The target was CH333_01130, a UPF0235 family protein from the bacterial candidate phyla, or possibly one domain of it. Its site combined a helix, the loop and helical turn that followed, and both ends of the chain.

The target sequence was: MRITVRVIPRARKRDIKKQPDGSYKIKVLSPPIDGRANSEVIDVIAKEYGVKRSKVKIISGEKRREKVVEIQVR

The starting nanobody was: QVQLVESGGGLVQAGGSLRLSCAASGRTLSNYNLGWFRQAPGKERESVAAIFARNGQTHYADSVKGRFTISRDNSKNTVYLQMNSLKPEDTAVYYCAAARVLEDPDGEPEEYWGQGTQVTVSS

Predicted starting complex, target first:
Amino acid sequence: MRITVRVIPRARKRDIKKQPDGSYKIKVLSPPIDGRANSEVIDVIAKEYGVKRSKVKIISGEKRREKVVEIQVR
Amino acid sequence: QVQLVESGGGLVQAGGSLRLSCAASGRTLSNYNLGWFRQAPGKERESVAAIFARNGQTHYADSVKGRFTISRDNSKNTVYLQMNSLKPEDTAVYYCAAARVLEDPDGEPEEYWGQGTQVTVSS
């Protein structure tokens, strides 16, 4: 399954909220560069769905704030 | 240890409806992500529907959206798949699956599968 996320880097606290349009707004502590924010996004989503980290992958927008994330349901 | 038993499969004409049930024994399903999968002859097993325990979100394959509904009844320890507007291409063995919710994404997975129930949709 695929979801759209908008990432807010350098936040004071990690957070995730579902938006009215079905996307997620995700606050991460990491800066927006070098993949640390992406690892944090993966961790936040894996915890939200209660799934293993390897089931969550960023498939589009790795270097942008707006990302498409795939959650493997198989 | 969790045992899953599917029921409700059978032969139905195109346009008809069936409700699949998956009863669990051994443990309650309340802390499990639940899914329905199907496999037609000569094809890979595919996800049909899922319901996630922590956030209550549901997911459907594009081929079944608007026709199928997954639900759970914790009092009966059962997950359901309501299948409406059935098509011949829905013909498959349907499997129920349960995966324990992981609090730690690096934790060990715990998954259980039923033996499957045949659904056949005739034209």
């Amino acid at each position: 399954m695929r979801i759209t996320v908008r990432v807010i880097p350098r936040a004071r606290k990690r957070d995730i909220k579902k938006q009215p349009d079905g996307s997620y707004k995700i606050k991460v502590l990491s800066p927006p560069i070098d993949g640390r924010a992406n690892s944090e996004v993966i961790d936040v989503i894996a915890k939200e769905y209660g799934v293993k980290r390897s089931k969550v992958k960023i498939i589009s927008g790795e270097k942008r704030r707006e990302k498409v994330v795939e959650i493997q349901v198989r | 240890q969790v045992q899953l038993v599917e029921s409700g499969g059978g032969l139905v004409q195109a346009g008809g409806s069936l409700r699949l049930s998956c009863a669990a024994s051994g443990r309650t399903l309340s802390n499990y992500n639940l899914g329905w999968f199907r496999q037609a002859p000569g094809k890979e097993r595919e996800s049909v529907a899922a319901i996630f325990a922590r956030n209550g979100q549901t997911h459907y394959a594009d081929s079944v959206k608007g026709r199928f509904t997954i639900s759970r009844d914790n009092s009966k320890n059962t997950v359901y798949l309501q299948m409406n507007s059935l098509k011949p291409e829905d013909t498959a063995v349907y499997y129920c699956a349960a995966a324990r919710v992981l609090e730690d994404p690096d934790g060990e997975p715990e998954e259980y599968w039923g033996q499957g129930t045949q659904v056949t949709v005739s034209s």

Numbering ran sequentially along each chain, without an antibody scheme. Every structure was predicted, and every effect came from comparing modelled interfaces, with nothing measured.

The nanobody's CDR1 and CDR2 loops met the target around Tyr49, its CDR3 followed the target's Gly50 to Arg53, and its framework reached the target's tail. All replacements were in the binder, and each candidate was built on and compared with the current lead, initially this starting design.

The first candidate had aspartate in place of Asn33 and glutamine in place of Arg100, and predicted affinity was far lower. No reliable pose emerged. In CDR1, Asn33 had hydrogen-bonded to the backbone of target Tyr49, while Arg100 in CDR3 only grazed target Gly50. Aspartate lacks asparagine's donor group, which may have mattered.

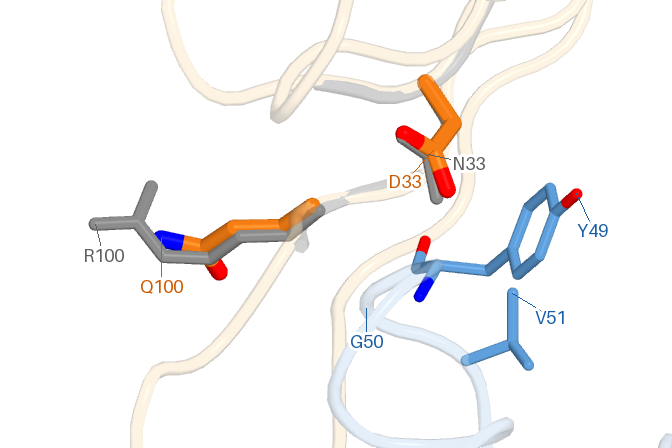
Aspartate 33 and glutamine 100, overlaid on the earlier pose near target Tyr49, Gly50 and Val51, with old side chains gray, new ones orange and target residues blue. Here and below, any dashes link polar atoms that lie close in one sampled model; the text counts only contacts that most of the models share.

Valine in place of Gln57, with alanine in place of Val101, was predicted to strengthen binding. In CDR2, valine gave up glutamine's hydrogen bond and packing with target Lys18 but stayed against Tyr49, a suitable neighbour for a hydrophobic group. Position 101 still just brushed target Gly50. Elsewhere, binder Phe52 reached target Val51 and binder Glu108 formed a salt bridge with target Lys52, though some other contacts faded. The pair became the current lead.

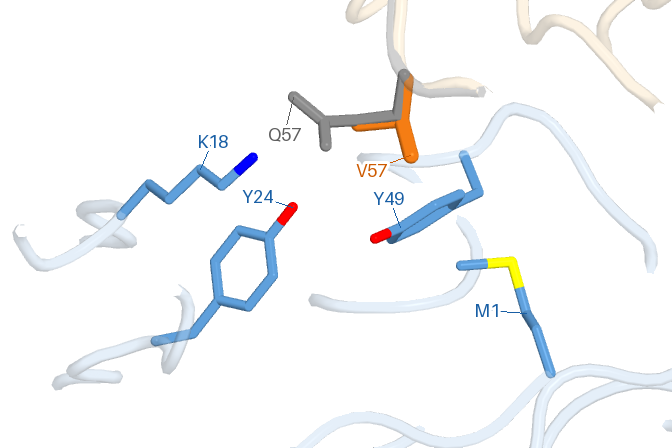
Valine in place of Gln57, with target Met1, Lys18, Tyr24 and Tyr49.

Tyrosine in place of Leu102 and proline in place of Asp106 were expected to hurt badly. The complex could not be modelled with confidence. Leu102 had bonded backbone to backbone with target Gly50 and leaned on Lys52, while Asp106 paired with target Arg53. Proline removed that charge and may also have distorted CDR3.

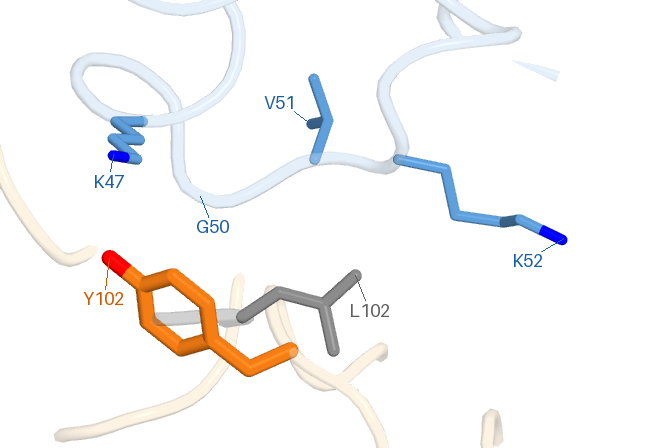
Tyrosine in place of Leu102, overlaid on the earlier pose near target Gly50, Val51 and Lys52.

With glutamate in place of Phe52 and arginine in place of His59, predicted binding was sharply reduced. Again there was no dependable pose. Phe52 had nestled against target Met1, Tyr49 and Val51, and His59 against target Met1 and Val73. That greasy patch was probably a poor home for charges.

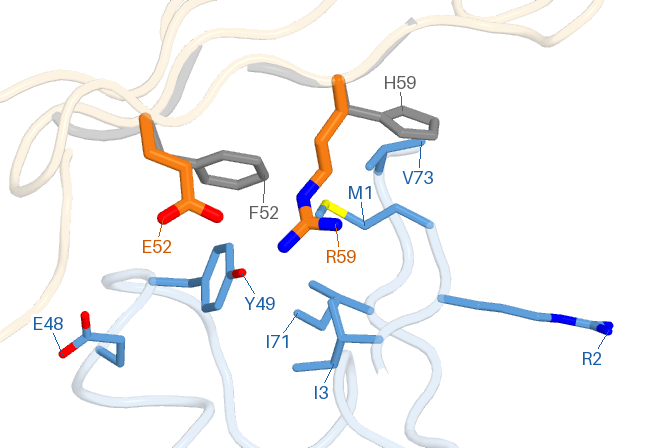
Glutamate 52 and arginine 59, overlaid on the earlier pose near target Met1, Tyr49 and Val73.

The next candidate carried leucine in place of both Gly107 and Pro109, and its predicted affinity was much lower. Pro109 had rested on target Lys52, which both leucines merely skimmed, and binder Glu108 lost its salt bridge to that lysine. Glycine and proline shape backbones, so the loop may have changed form.

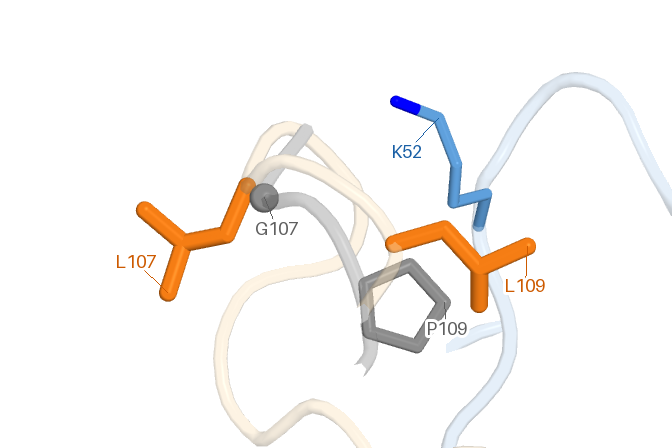
Leucines in place of Gly107 and Pro109, with target Lys52.

Isoleucine in place of Phe52, together with glycine in place of Leu102, was predicted to weaken binding greatly. The model found no convincing arrangement. Isoleucine, though hydrophobic, may not have covered target Met1, Tyr49 and Val51 as the ring had, and glycine left no side chain to lay against target Lys52.

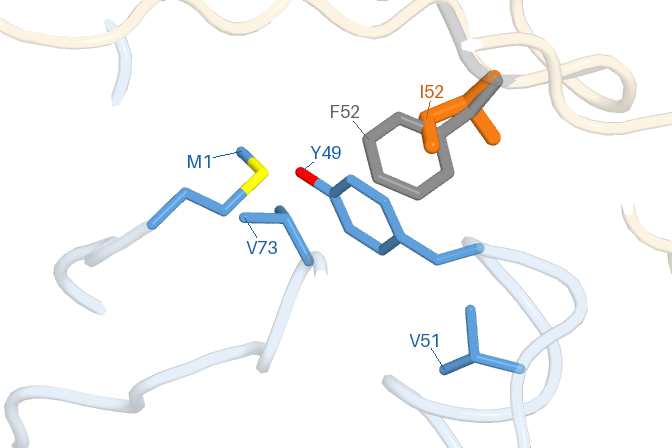
Isoleucine in place of Phe52, overlaid on the earlier pose near target Met1, Tyr49 and Val51.

For tyrosine in place of Glu103 and isoleucine in place of Glu108, predicted affinity was far lower. Position 103 hardly reached target Lys47 in either form, but isoleucine 108 lost the salt bridge to target Lys52 and had no lasting contact. Removing acids beside this lysine-rich surface was a plausible cause.

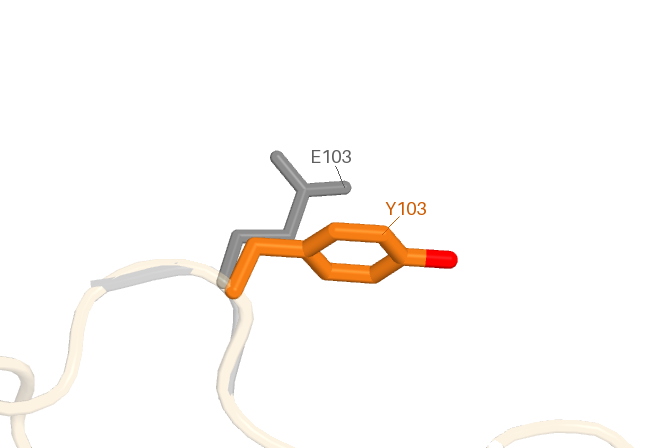
Tyrosine in place of Glu103, with no target residue near enough to draw.

Arginine in place of Asn55 and serine in place of Glu108 were expected to hurt considerably. Asn55 had bonded to the backbone of target Glu48 and touched Tyr49; arginine instead packed and paired with Glu48. Serine gave up the salt bridge to target Lys52, and binder Asn33 and Phe52 lost hold of target Gly50 and Val51, respectively. The new ion pair apparently could not compensate.

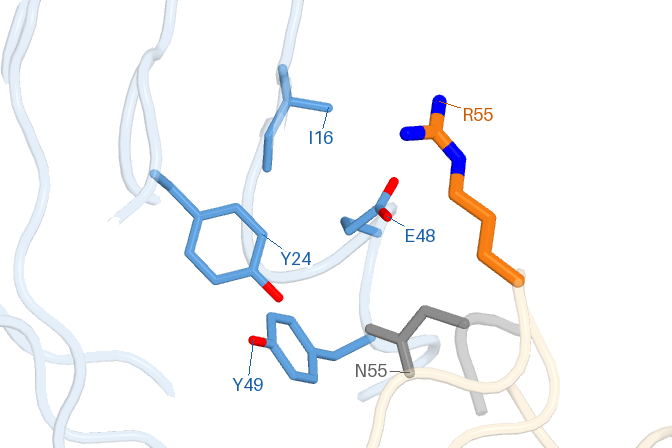
Arginine in place of Asn55, with target Tyr24, Glu48 and Tyr49.

Putting glutamine back in place of Val57, with glycine in place of Pro105, greatly reduced predicted binding. Glutamine recovered its hydrogen bond to target Lys18, while binder Phe52 lost target Val51. Glycine kept the backbone bond to target Arg53 but shed proline's packing against Ala46, Lys47 and Arg53. The ring had probably supplied both surface and stiffness.

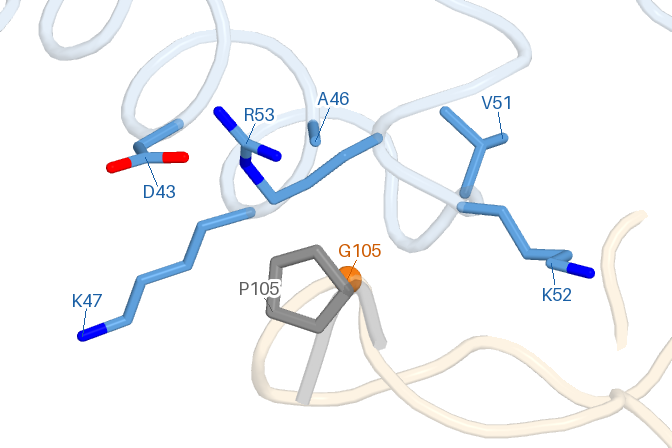
Glycine in place of Pro105, with target Ala46, Lys47 and Arg53.

A candidate with valine in place of both Ala101 and Leu102 had much lower predicted affinity. Valine 101 settled against target Gly50, and valine 102 kept the existing contacts while adding target Val51. Binder Pro109 slipped off target Lys52, but the contacts did not explain so large a drop.

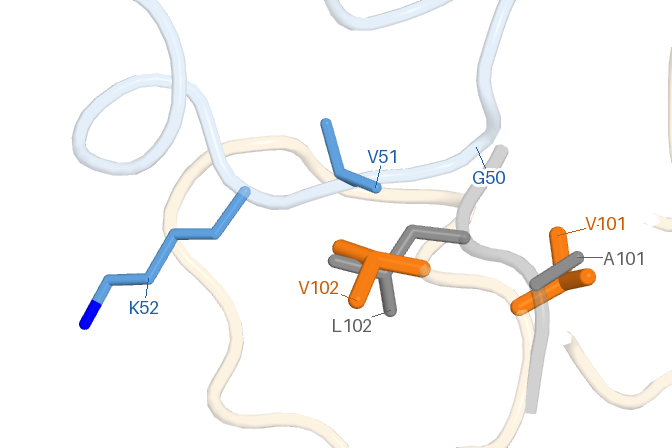
Valines in place of Ala101 and Leu102, with target Gly50, Val51 and Lys52.

With arginine in place of Ala99 and glutamate in place of Gly107, predicted binding was improved. At the base of CDR3, alanine had made no lasting contact, whereas the long arginine hydrogen-bonded to the backbone of Arg74, the target's last residue. Glutamate, like glycine, only skimmed target Lys52, but binder Glu108 now packed against that lysine too. Either replacement could have contributed, and both were carried into the current lead.

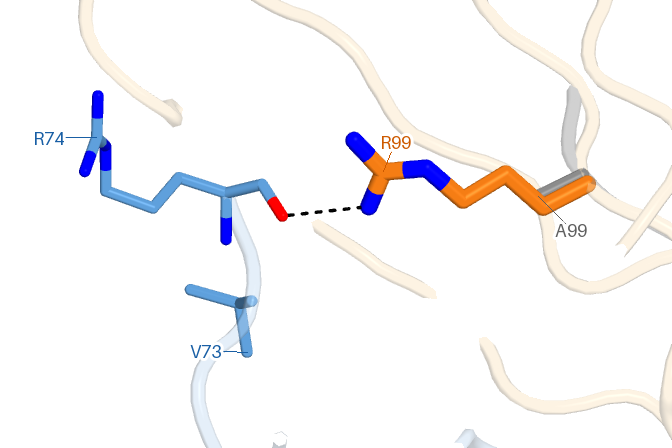
Arginine in place of Ala99, with target Val73 and Arg74.

Leucine in place of Asn33 and isoleucine in place of Phe52 were predicted to weaken binding severely. No trustworthy pose remained. Leucine's side chain could not reproduce the hydrogen bonds to the backbone of target Tyr49 and Gly50, and the neighbouring hydrophobic patch again lost its aromatic partner.

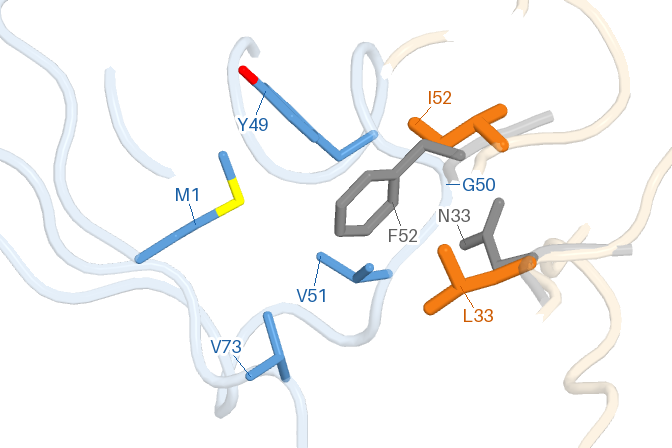
Leucine 33 and isoleucine 52, overlaid on the earlier pose near target Met1, Tyr49, Gly50 and Val51.

Asparagine in place of His59, with lysine in place of Arg100, left predicted binding essentially unchanged. Asparagine kept target Met1 but lost Val73, and lysine brushed target Gly50 as arginine had. Both positions seemed to tolerate conservative changes, and the current lead stayed as it was.

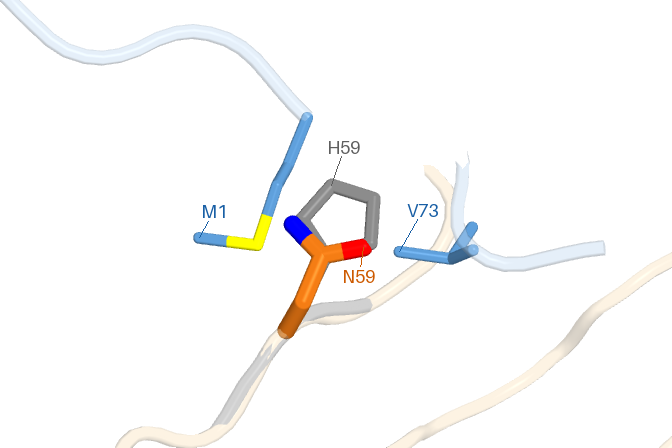
Asparagine in place of His59, with target Met1 and Val73.

Given leucine in place of Ala101 and phenylalanine in place of Leu102, predicted affinity was far lower. The binder could not be placed reliably. Both side chains grew beside the backbone bond to target Gly50, so crowding was one possible explanation.

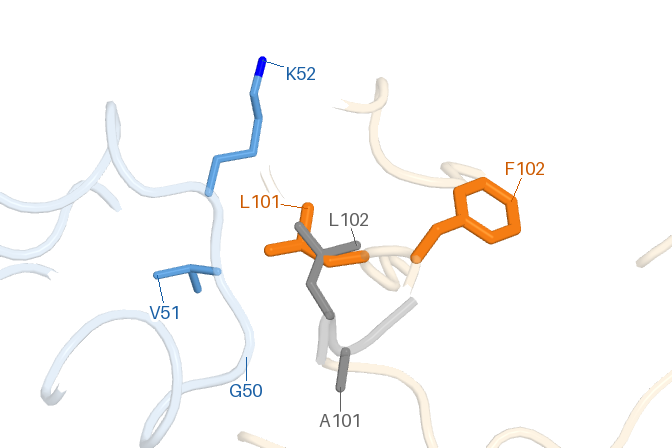
Leucine 101 and phenylalanine 102, overlaid on the earlier pose near target Gly50, Val51 and Lys52.

Valine in place of Asn55 and glutamate in place of Arg99 were expected to hurt. Valine lay against target Glu48 and Tyr49 without asparagine's hydrogen bond, and binder Val57 lost that tyrosine. Glutamate traded the bond to target Arg74 for a salt bridge with target Lys55, while binder Glu44 paired with Arg74. The lost bonds to the target's backbone may have outweighed these gains.

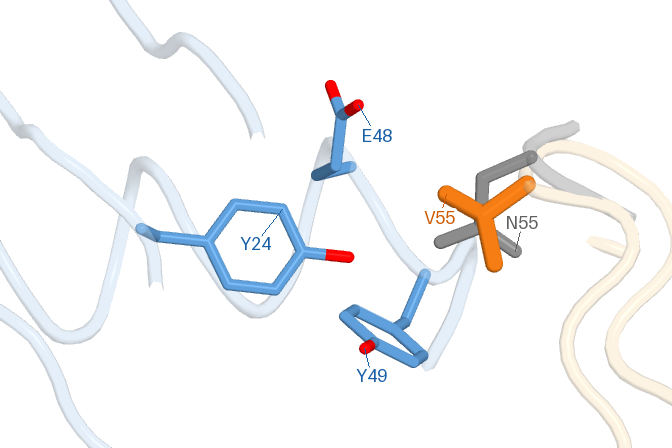
Valine in place of Asn55, with target Tyr24, Glu48 and Tyr49.

With alanine in place of Asn33 and asparagine in place of Asp106, predicted binding was greatly reduced. Alanine touched target Tyr49 without hydrogen bonding, and the neutral asparagine lost the salt bridge to target Arg53. The pose shifted, adding framework contacts but pulling binder Phe52 off target Met1 and Val51. The original polar contacts had probably helped hold the binder in register.

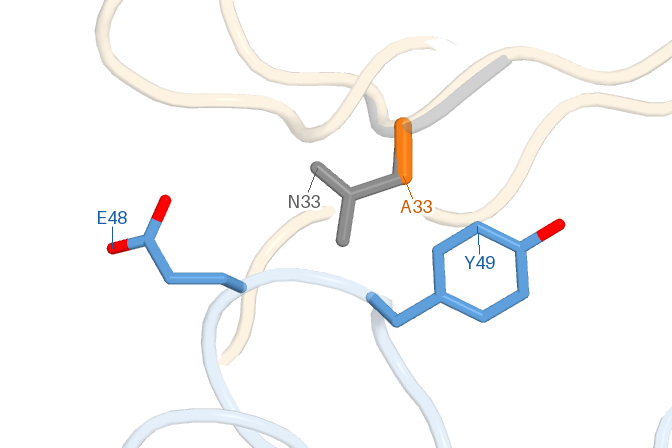
Alanine in place of Asn33 near target Glu48 and Tyr49, with the old binder overlaid on the new pose.

Predicted affinity was lower with asparagine in place of Arg100 and threonine in place of Leu102. Position 100 remained peripheral. Threonine kept the backbone bond to target Gly50 but, perhaps being too short and polar, no longer packed on Lys52. Binder Pro105 also lost target Ala46.

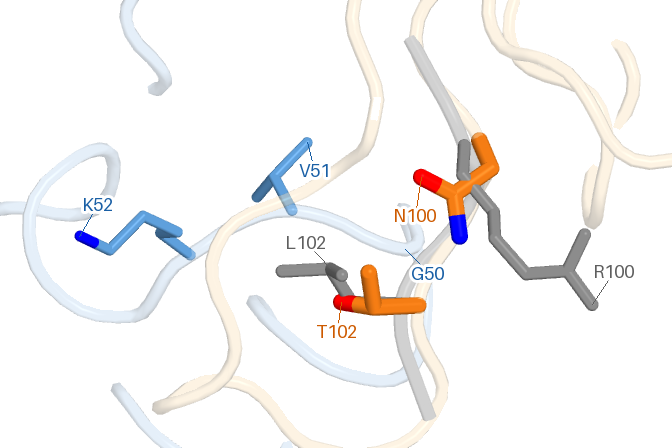
Asparagine 100 and threonine 102, with target Gly50, Val51 and Lys52.

Tyrosine in place of Leu102, now with aspartate in place of Pro109, was predicted to weaken binding substantially. Tyrosine kept leucine's contacts and added target Val51, but aspartate scarcely met target Lys52 despite its opposite charge. Binder Pro105 lost target Ala46 and Lys47, and binder Phe52 lost Val51, suggesting a less snug fit.

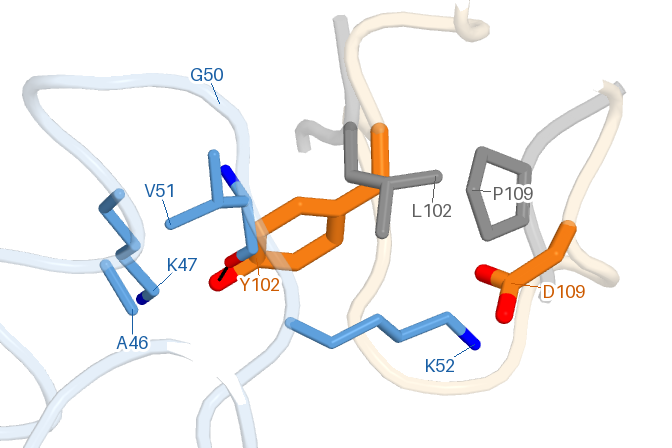
Tyrosine 102 and aspartate 109, with target Ala46, Lys47, Gly50, Val51 and Lys52.

Arginine in place of Leu102 and aspartate in place of Glu107 were expected to hurt badly. No credible pose was found. Glu107 had only skimmed the target, whereas position 102 lay against target Lys52, where another positive charge may have been repelled.

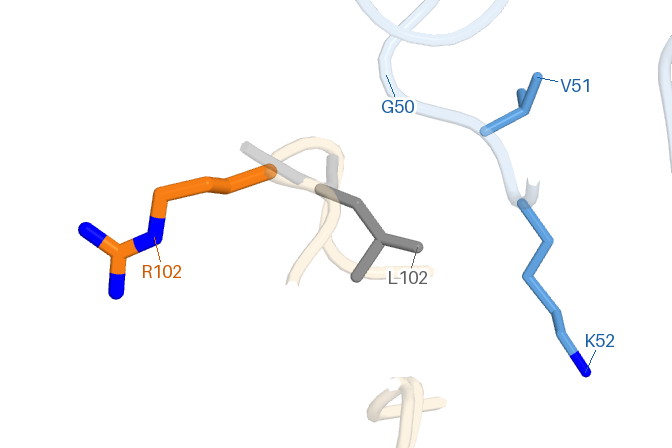
Arginine in place of Leu102, overlaid on the earlier pose near target Gly50, Val51 and Lys52.

The best design overall was therefore the current lead, carrying Val57, Arg99, Ala101 and Glu107. Its interface was modelled confidently, and its predicted affinity was far higher than at the start.

Its sequence was: QVQLVESGGGLVQAGGSLRLSCAASGRTLSNYNLGWFRQAPGKERESVAAIFARNGVTHYADSVKGRFTISRDNSKNTVYLQMNSLKPEDTAVYYCAARRALEDPDEEPEEYWGQGTQVTVSS

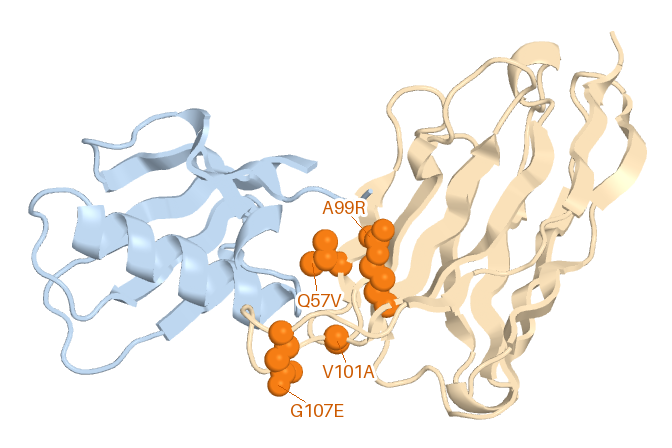
The final complex, with the target pale blue, the binder pale orange and side chains differing from the start as orange spheres.

Because replacements came in pairs, each position's role remained an inference. The predictions favored an aromatic ring at binder position 52 over the target's Met1, Tyr49 and Val51, with a small hydrophobe nearby at 57. They favored hydrogen bonds to the target's backbone, from asparagines at binder positions 33 and 55 and arginine at 99, alongside the untested Arg54.

In CDR3, they favored small Ala101, aliphatic Leu102 along target Gly50 and Lys52, and prolines at 105 and 109 for packing and shape. Acids at binder positions 106 and 108 matched target Arg53 and Lys52, while positions 59 and 100 allowed conservative changes. The predictions argued against putting charges on the hydrophobic patch, removing those acids or prolines, and trading backbone hydrogen bonds for new salt bridges. Every candidate that replaced Leu102 also fared worse, even when it gained contacts.